User: A tryptophan sits among the helices of my target, the putative glycosyltransferase EpsJ from Campylobacter ureolyticus, and a 63-residue minibinder is modelled against it. How does the binder meet that site?

Target: MIYLISVIVPVYNVEKYLKKCVQSIINQTYKNLEIILVDDGSSDNSGKICDEFAQKDNRIKVIHKTNGGLSDARNAGLDAMSGKWVSFVDSDDFVSPYYIENLLNLSLKTNSDISITSFKYVFENNEDGISAKIDENDSVLTHEKDEFLSQIFYSKLYDIGATRKLFKKELFNGLRFPKGEISEDLAIIPYVFKNANKVVFCDKKDYFYLLRSDSISRTNVFSQKNLFMFKALNDLKSNFINYKKTLRAINFYENLVNLAAAVRFGDDYKPYKKPLKFKDFIETLFNKNVKFTHKIYFLLYFCFGYKICARIWKFHKKSRK

Starting binder: GPDWPDPFAFEFIKAFFLYLIYLYFMRLIRRAGGAEARRLRRRLDRTLAYYSRQFDELRAELP

The predicted pose of the binder on its target:
Amino acid sequence: MIYLISVIVPVYNVEKYLKKCVQSIINQTYKNLEIILVDDGSSDNSGKICDEFAQKDNRIKVIHKTNGGLSDARNAGLDAMSGKWVSFVDSDDFVSPYYIENLLNLSLKTNSDISITSFKYVFENNEDGISAKIDENDSVLTHEKDEFLSQIFYSKLYDIGATRKLFKKELFNGLRFPKGEISEDLAIIPYVFKNANKVVFCDKKDYFYLLRSDSISRTNVFSQKNLFMFKALNDLKSNFINYKKTLRAINFYENLVNLAAAVRFGDDYKPYKKPLKFKDFIETLFNKNVKFTHKIYFLLYFCFGYKICARIWKFHKKSRK
Amino acid sequence: GPDWPDPFAFEFIKAFFLYLIYLYFMRLIRRAGGAEARRLRRRLDRTLAYYSRQFDELRAELP
Repeated sequence: MIYLISVIVPVYNVEKYLKKCVQSIINQTYKNLEIILVDDGSSDNSGKICDEFAQKDNRIKVIHKTNGGLSDARNAGLDAMSGKWVSFVDSDDFVSPYYIENLLNLSLKTNSDISITSFKYVFENNEDGISAKIDENDSVLTHEKDEFLSQIFYSKLYDIGATRKLFKKELFNGLRFPKGEISEDLAIIPYVFKNANKVVFCDKKDYFYLLRSDSISRTNVFSQKNLFMFKALNDLKSNFINYKKTLRAINFYENLVNLAAAVRFGDDYKPYKKPLKFKDFIETLFNKNVKFTHKIYFLLYFCFGYKICARIWKFHKKSRK
Repeated sequence: GPDWPDPFAFEFIKAFFLYLIYLYFMRLIRRAGGAEARRLRRRLDRTLAYYSRQFDELRAELP
């Protein structure tokens, strides 16, 4: 049976990148697509580009709306979709020709509710995404409830993000992205995964994050509005109380967020800072699910403390100007 | 792209490595004088740019 698959593309002021993104979706080997371009009140030529594509390909639907942010644009796409499956593609990224076919075949072959492939950073706007159809030589991993719920917080194989995934539509029943620039995925994606019974992953690099010179140098702002993130984490602990591996992963993720905030904001962050306990530090070092780079970061923080780490970060920000 | 704070952890490791290089060269520059100090400063700038680029390329290859 050929399923209709909805691809939701939030669009906001991306005229330089949008054509490559949309063309990569048009060129998918899997043809039964509904392509929903959500123009979130762009002030550049992005909205016009969306309309031009819709005139060339009848699978493309365009929604023009007033600016409401990434969550609002994704929600508009979710509300408009007719597909049995959904994938999200960010408008400044692009995908291999096999992106959808690989994800759907993974899901169907393993009877999984969510399929996930890998990604690669690309540095130039004209780089081609080269990938291949998944074959018998590719390693395919399936995960059950507590395992896949924990993995999205450790981010070793796959992360909490909405992209590079194919979801059954019904996983979003009763769930929408909340407004907010920080932690939008954190507030919804774990609950989408909680509705799933099986997840499949293959390390095929089908999704290409375009690294722009300004995105590498762009400073993430961590403010008192990050209280939303910590509230979302507390809600997760409450709602995942029966998933022991996942609770360990959420604790790790909370520590990582606290350490990053402490380094970036120093004493301005102290009202919300939770100290890194020695027990949690040791747990992190010996936990095989934790990425090596995260272990190194925890080690540097524990050895030098937040004052030295914050000084190093301030120097780094200044030198990037 | 990937969710914060995962990108932050890698960028901080990069920041830490570059800072150690900076401290090493500044110790040498303070001991040197005149033309040698200027030569060391130019070498520092080139070395920082080189390793910054290496970290950025490595990040693009890592999951």

Model: That tryptophan is the target's Trp313, and the binder's first helix surrounds it with Phe8, Glu11, Phe12 and Ala15. The same helix lays Trp4, Ile13, Phe16 and Tyr19 along a largely hydrophobic surface, while the second helix reaches a target strand at Tyr121 and Phe123. All structures and binding effects here are computed estimates, with no experimental test behind them.

User: Call the best design so far the template. What does I13A do in the first trial?

Model: It scores far below the template. The binder's Ile13, in the first helix, rests against the target's Thr293 and Ile296, but with alanine there is no reliable model of the complex. Shrinking the side chain to a methyl group probably leaves that patch poorly covered.

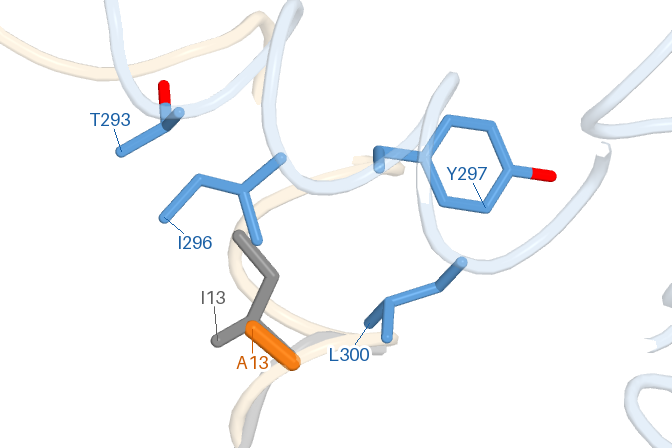
I13A overlaid on the earlier pose near target Thr293 and Ile296, with the old side chain gray, the new one orange and target residues blue. In every panel, a dashed line is a polar contact in that particular model; the text counts only contacts that most of the models share.

User: What about F12H?

Model: Predicted binding is far worse. The binder's Phe12 fills a pocket lined by the target's Val263, Tyr297, Leu300, Cys309, Ile312 and Trp313. Histidine yields no trustworthy pose, so its contacts are unknown. Its smaller, polar ring is plausibly a poor match for such greasy surroundings.

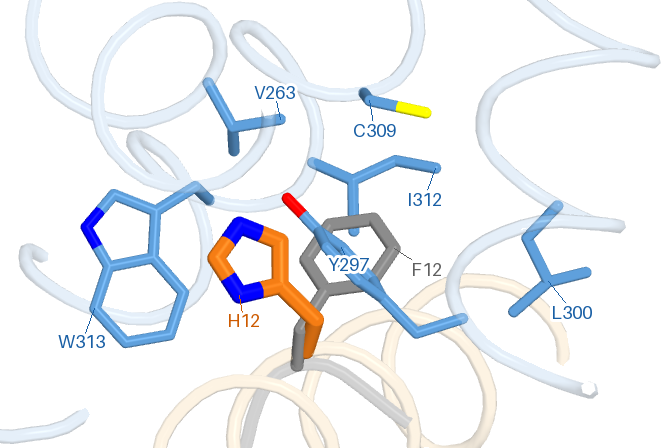
F12H superimposed on the earlier pose among target Val263, Tyr297, Leu300 and Trp313.

User: And the neighboring substitution, E11L?

Model: This scores far below the template. The binder's Glu11 lies against the target's Trp313, hydrogen-bonds to His316 and forms a salt bridge with Arg320. Leucine can make neither polar interaction, which may be why the variant cannot be placed with confidence.

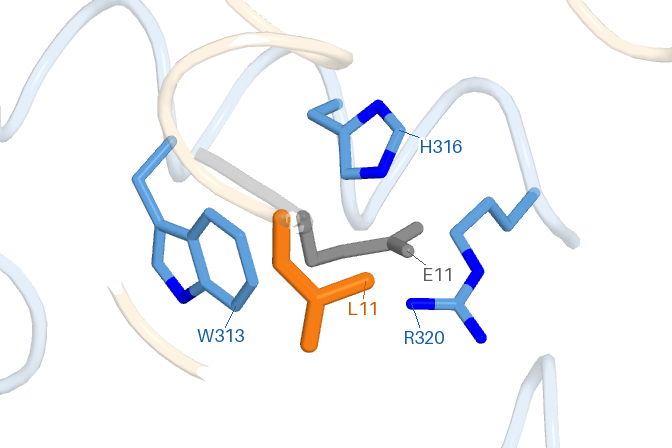
E11L overlaid on the earlier pose beside target Trp313, His316 and Arg320.

User: How does I13L fare?

Model: It is predicted to bind far worse. Isoleucine's fit against the target's Thr293 and Ile296 gives way to an uncertain pose. Leucine has the same size and similar hydrophobicity but branches farther from the backbone. Taken with alanine, this suggests that the position depends on isoleucine's particular shape.

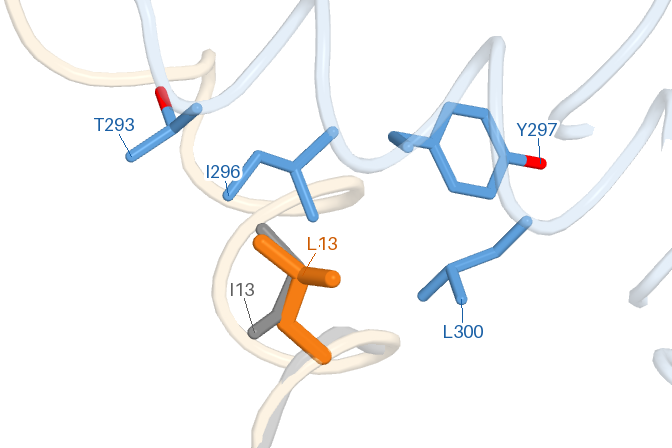
I13L set onto the earlier pose next to target Thr293 and Ile296.

User: What if the charge at binder position 11 is reversed, with E11R?

Model: The variant scores far below the template. No dependable pose emerges to replace glutamate's contacts with the target's Trp313, His316 and Arg320. Arginine would bring a long, positive side chain toward Arg320, so repulsion or crowding is a reasonable guess.

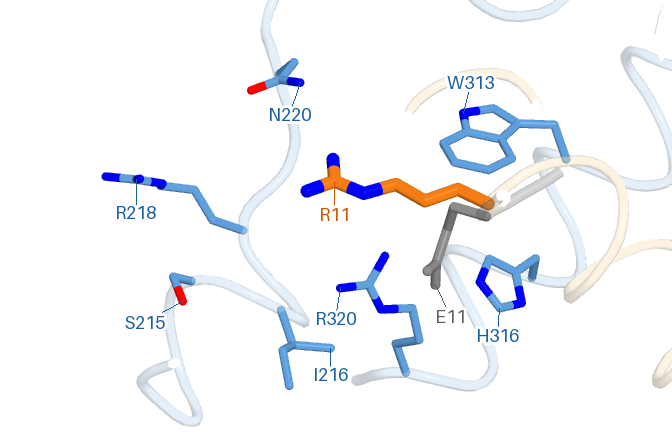
E11R superimposed on the earlier pose near target Trp313, His316 and Arg320.

User: What happens with P5A, near the start of the first helix?

Model: It is predicted to bind better, and becomes the template. The binder's Pro5 touches the target's Tyr253, Leu256 and Val257, and alanine keeps only the latter two. Binder Asp3 also leaves target Ile160, and binder Ala60 slips back from Tyr121 and Phe123. These losses do not explain the gain. Removing the proline ring may let the backbone settle more comfortably.

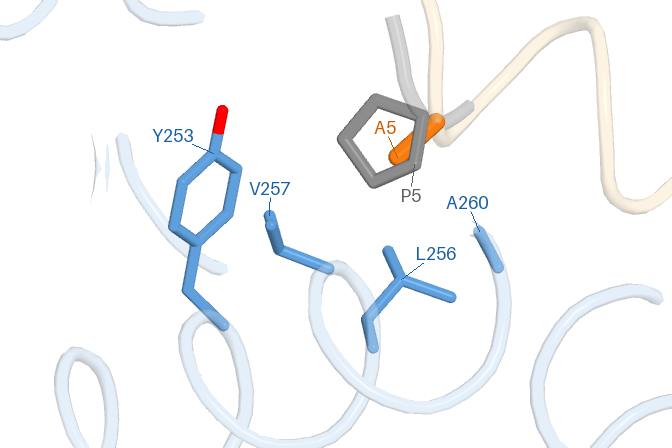
P5A beside target Tyr253, Leu256 and Val257.

User: In the second helix, what does A60I do?

Model: A60I scores above the template and is carried forward with P5A. The binder's Ala60 only grazes the target's Lys120, Tyr121 and Phe123, whereas isoleucine makes firm contact with Lys120 and Phe123. A larger nonpolar group likely bridges the gap to the aromatic ring and the hydrocarbon part of the lysine. Meanwhile, binder Pro2 shifts from target Tyr209 to Asp185.

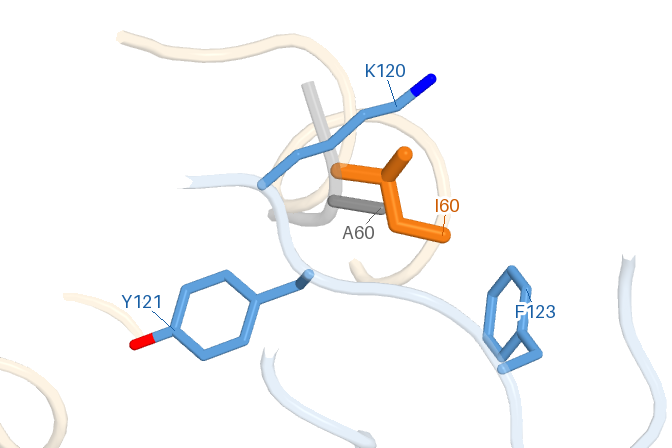
A60I against target Lys120, Tyr121 and Phe123.

User: How does Y22R compare?

Model: Predicted binding is worse, so Tyr22 stays. Farther along the binder's first helix, both tyrosine and arginine lean on the target's Phe315. Elsewhere, binder Gly1 gains a backbone hydrogen bond to target Asp90, Pro2 returns from Asp185 to Tyr209, and Pro63 reaches Phe119. The contacts offer no clear cause, though an aromatic ring may suit Phe315 better than a flexible, charged chain.

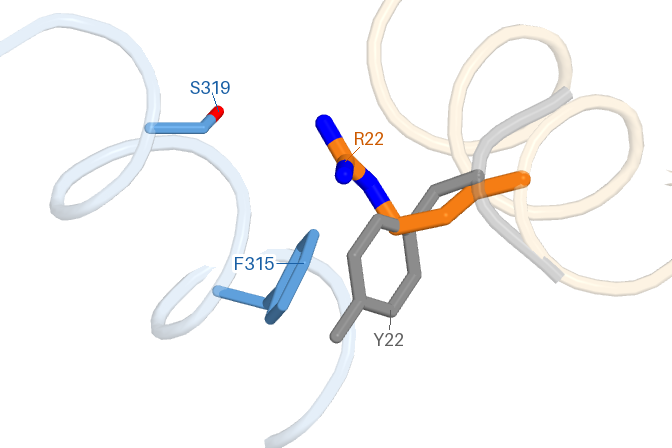
Y22R near target Phe315 and Ser319.

User: What about F12Y+Y22S together?

Model: The pair scores far below the template. The binder's Tyr12 keeps phenylalanine's pocket contacts and adds a hydrogen bond to the backbone of target Cys309, while Ser22 still touches Phe315. Binder Gly1 and Pro2 shift as they do with Y22R, and Ala15 gains contact with target Trp313.

Burying a hydroxyl could be costly, in keeping with the histidine result, and so could losing the ring at position 22. Neither substitution is tried alone, so the blame cannot be assigned.

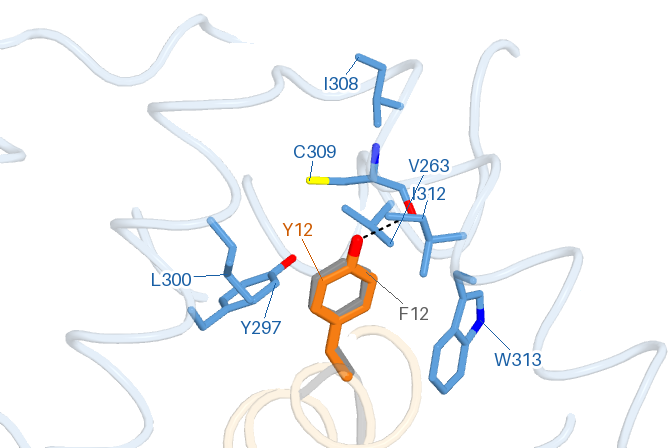
F12Y among target Tyr297, Leu300, Cys309 and Trp313.

User: What does P2Y do in the binder's N-terminal loop?

Model: It scores about level with the template, which keeps its proline. Pro2 sits against the target's Gly161 and Asp185, while tyrosine lies against Tyr209 instead. Since Pro2 itself changes partners between models, this loop probably has several comparable places to rest.

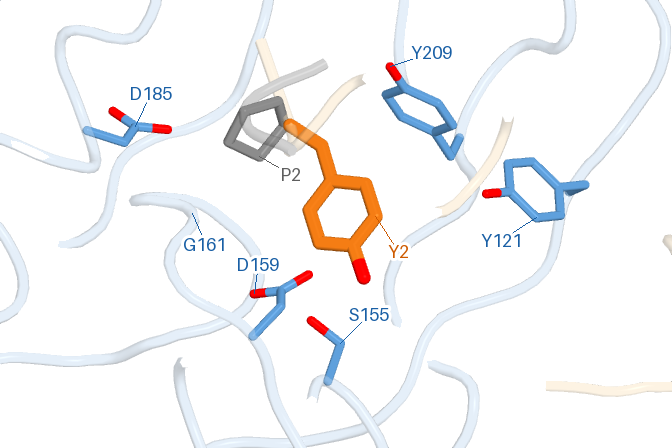
P2Y near target Gly161, Asp185 and Tyr209.

User: And P7V+L48R, one substitution in each helix?

Model: Together they are predicted to bind better, and both join the template. The binder's Pro7 hardly reaches the target's Tyr121, whereas valine nestles against Ile216, a natural nonpolar partner. Binder Leu48 has no consistent target contact, but arginine extends to hydrogen-bond with Ser319. Binder Gly1 also bonds to target Asp90, and Pro2 trades Asp185 for Tyr121 and Tyr209. Either substitution, or both, could account for the gain.

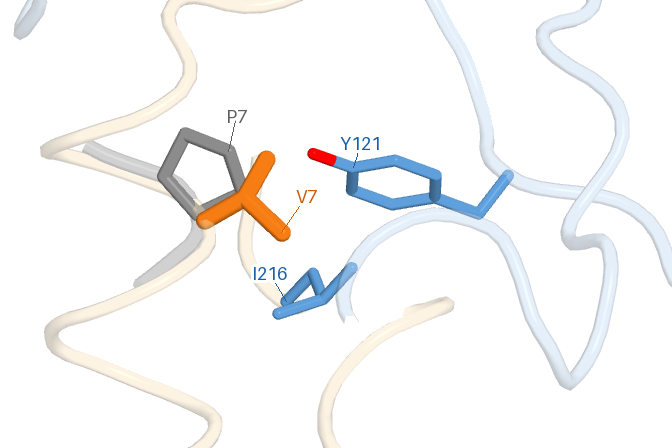
P7V with target Tyr121 and Ile216.

User: How does A5E+I60L turn out?

Model: Predicted binding is essentially unchanged, and neither substitution is kept. The binder's Glu5 retains alanine's contacts with the target's Leu256 and Val257 and adds Tyr253. Leu60 holds Tyr121 and Phe123, which isoleucine also touches in this template, but loses Lys120.

Nearby, binder Asp3 moves its hydrogen bond from target Tyr253 to Ser155, Trp4 exchanges Met229 for Ser215, and Val7 picks up Tyr121. The gains and losses may roughly cancel.

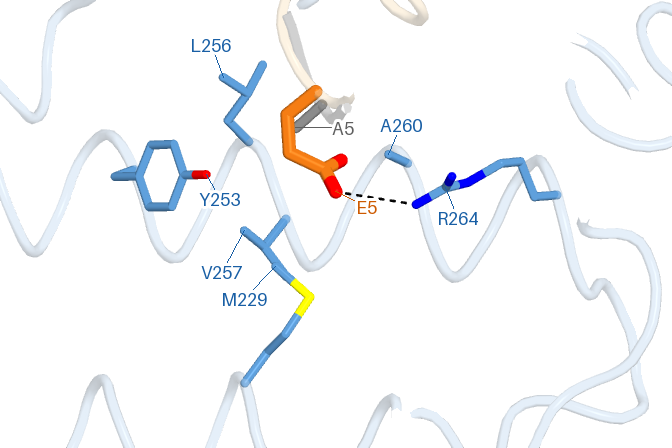
A5E beside target Tyr253, Leu256 and Val257.

User: What about E11Q?

Model: It scores about the same as the template, so Glu11 remains. The binder's glutamate now touches the target's Ile216 and Trp313 and pairs with Arg320, while glutamine keeps only Trp313. The salt bridge therefore appears dispensable in this template. Glutamine preserves glutamate's shape and polarity without adding positive charge, which may set it apart from leucine and arginine. Those were tried in the starting design, however, so the background could matter too.

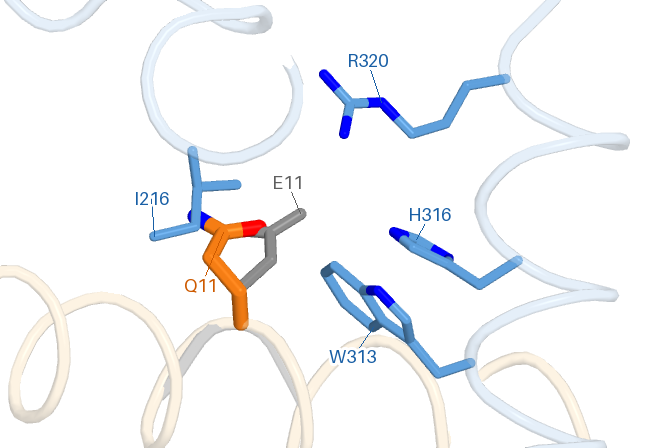
E11Q near target Ile216, Trp313 and Arg320.

User: And A5E by itself?

Model: It is predicted to bind about as well as the template, which keeps Ala5. Glutamate still touches the target's Leu256 and Val257, reaches Met229 and forms a salt bridge with Arg264. Binder Ile13 gains target Tyr297, but Trp4 loses Met229, Ala260 and Ala261, perhaps offsetting the new charge pair. The similar outcome with and without I60L also suggests that leucine is tolerated at binder position 60.

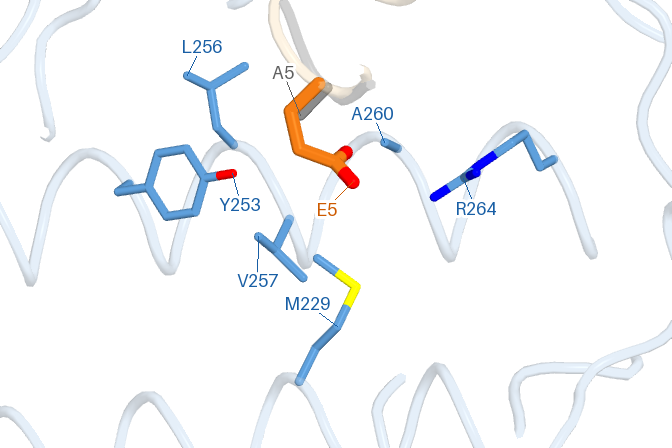
A5E among target Met229, Leu256, Val257 and Arg264.

User: Which design is best overall?

Model: The one carrying P5A+P7V+L48R+A60I. It is predicted to bind far better than the starting design, and its interface is modelled with confidence.

Final binder: GPDWADVFAFEFIKAFFLYLIYLYFMRLIRRAGGAEARRLRRRLDRTRAYYSRQFDELRIELP

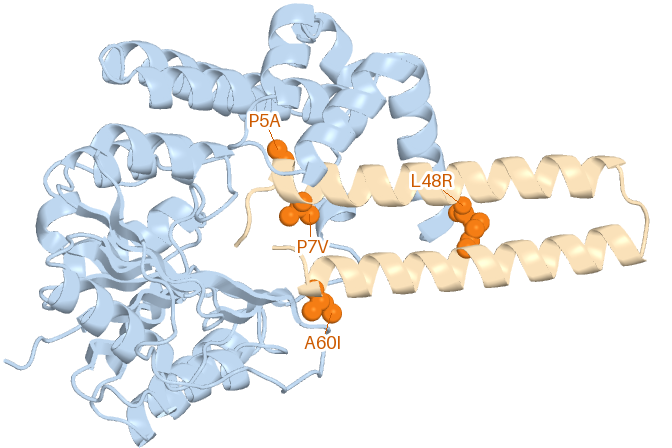
The whole final complex, with the target pale blue, the binder pale orange and the side chains that differ from the start as orange spheres.

User: What does this target want from a binder?

Model: The predictions favor a helix with a closely fitted hydrophobic face: phenylalanine at binder position 12 for the pocket beside target Trp313, and isoleucine at 13 against Thr293 and Ile296. Binder Trp4, Phe8, Phe16 and Tyr19 extend that face, and Asp6 pairs with target Lys291, although no trial varies them.

Around this core, the models favor glutamate or glutamine at binder position 11, tyrosine at 22 against target Phe315, and alanine or glutamate over proline at 5. Isoleucine, or probably leucine, suits position 60 beside target Phe123. Val7 and Arg48, facing target Ile216 and Ser319, are supported only as a pair.

The predictions argue against histidine at 12, alanine or leucine at 13, leucine or arginine at 11, arginine at 22, and the combination F12Y+Y22S. They also caution against judging by added bonds alone, since a new hydrogen bond or salt bridge can appear in a design that scores no higher.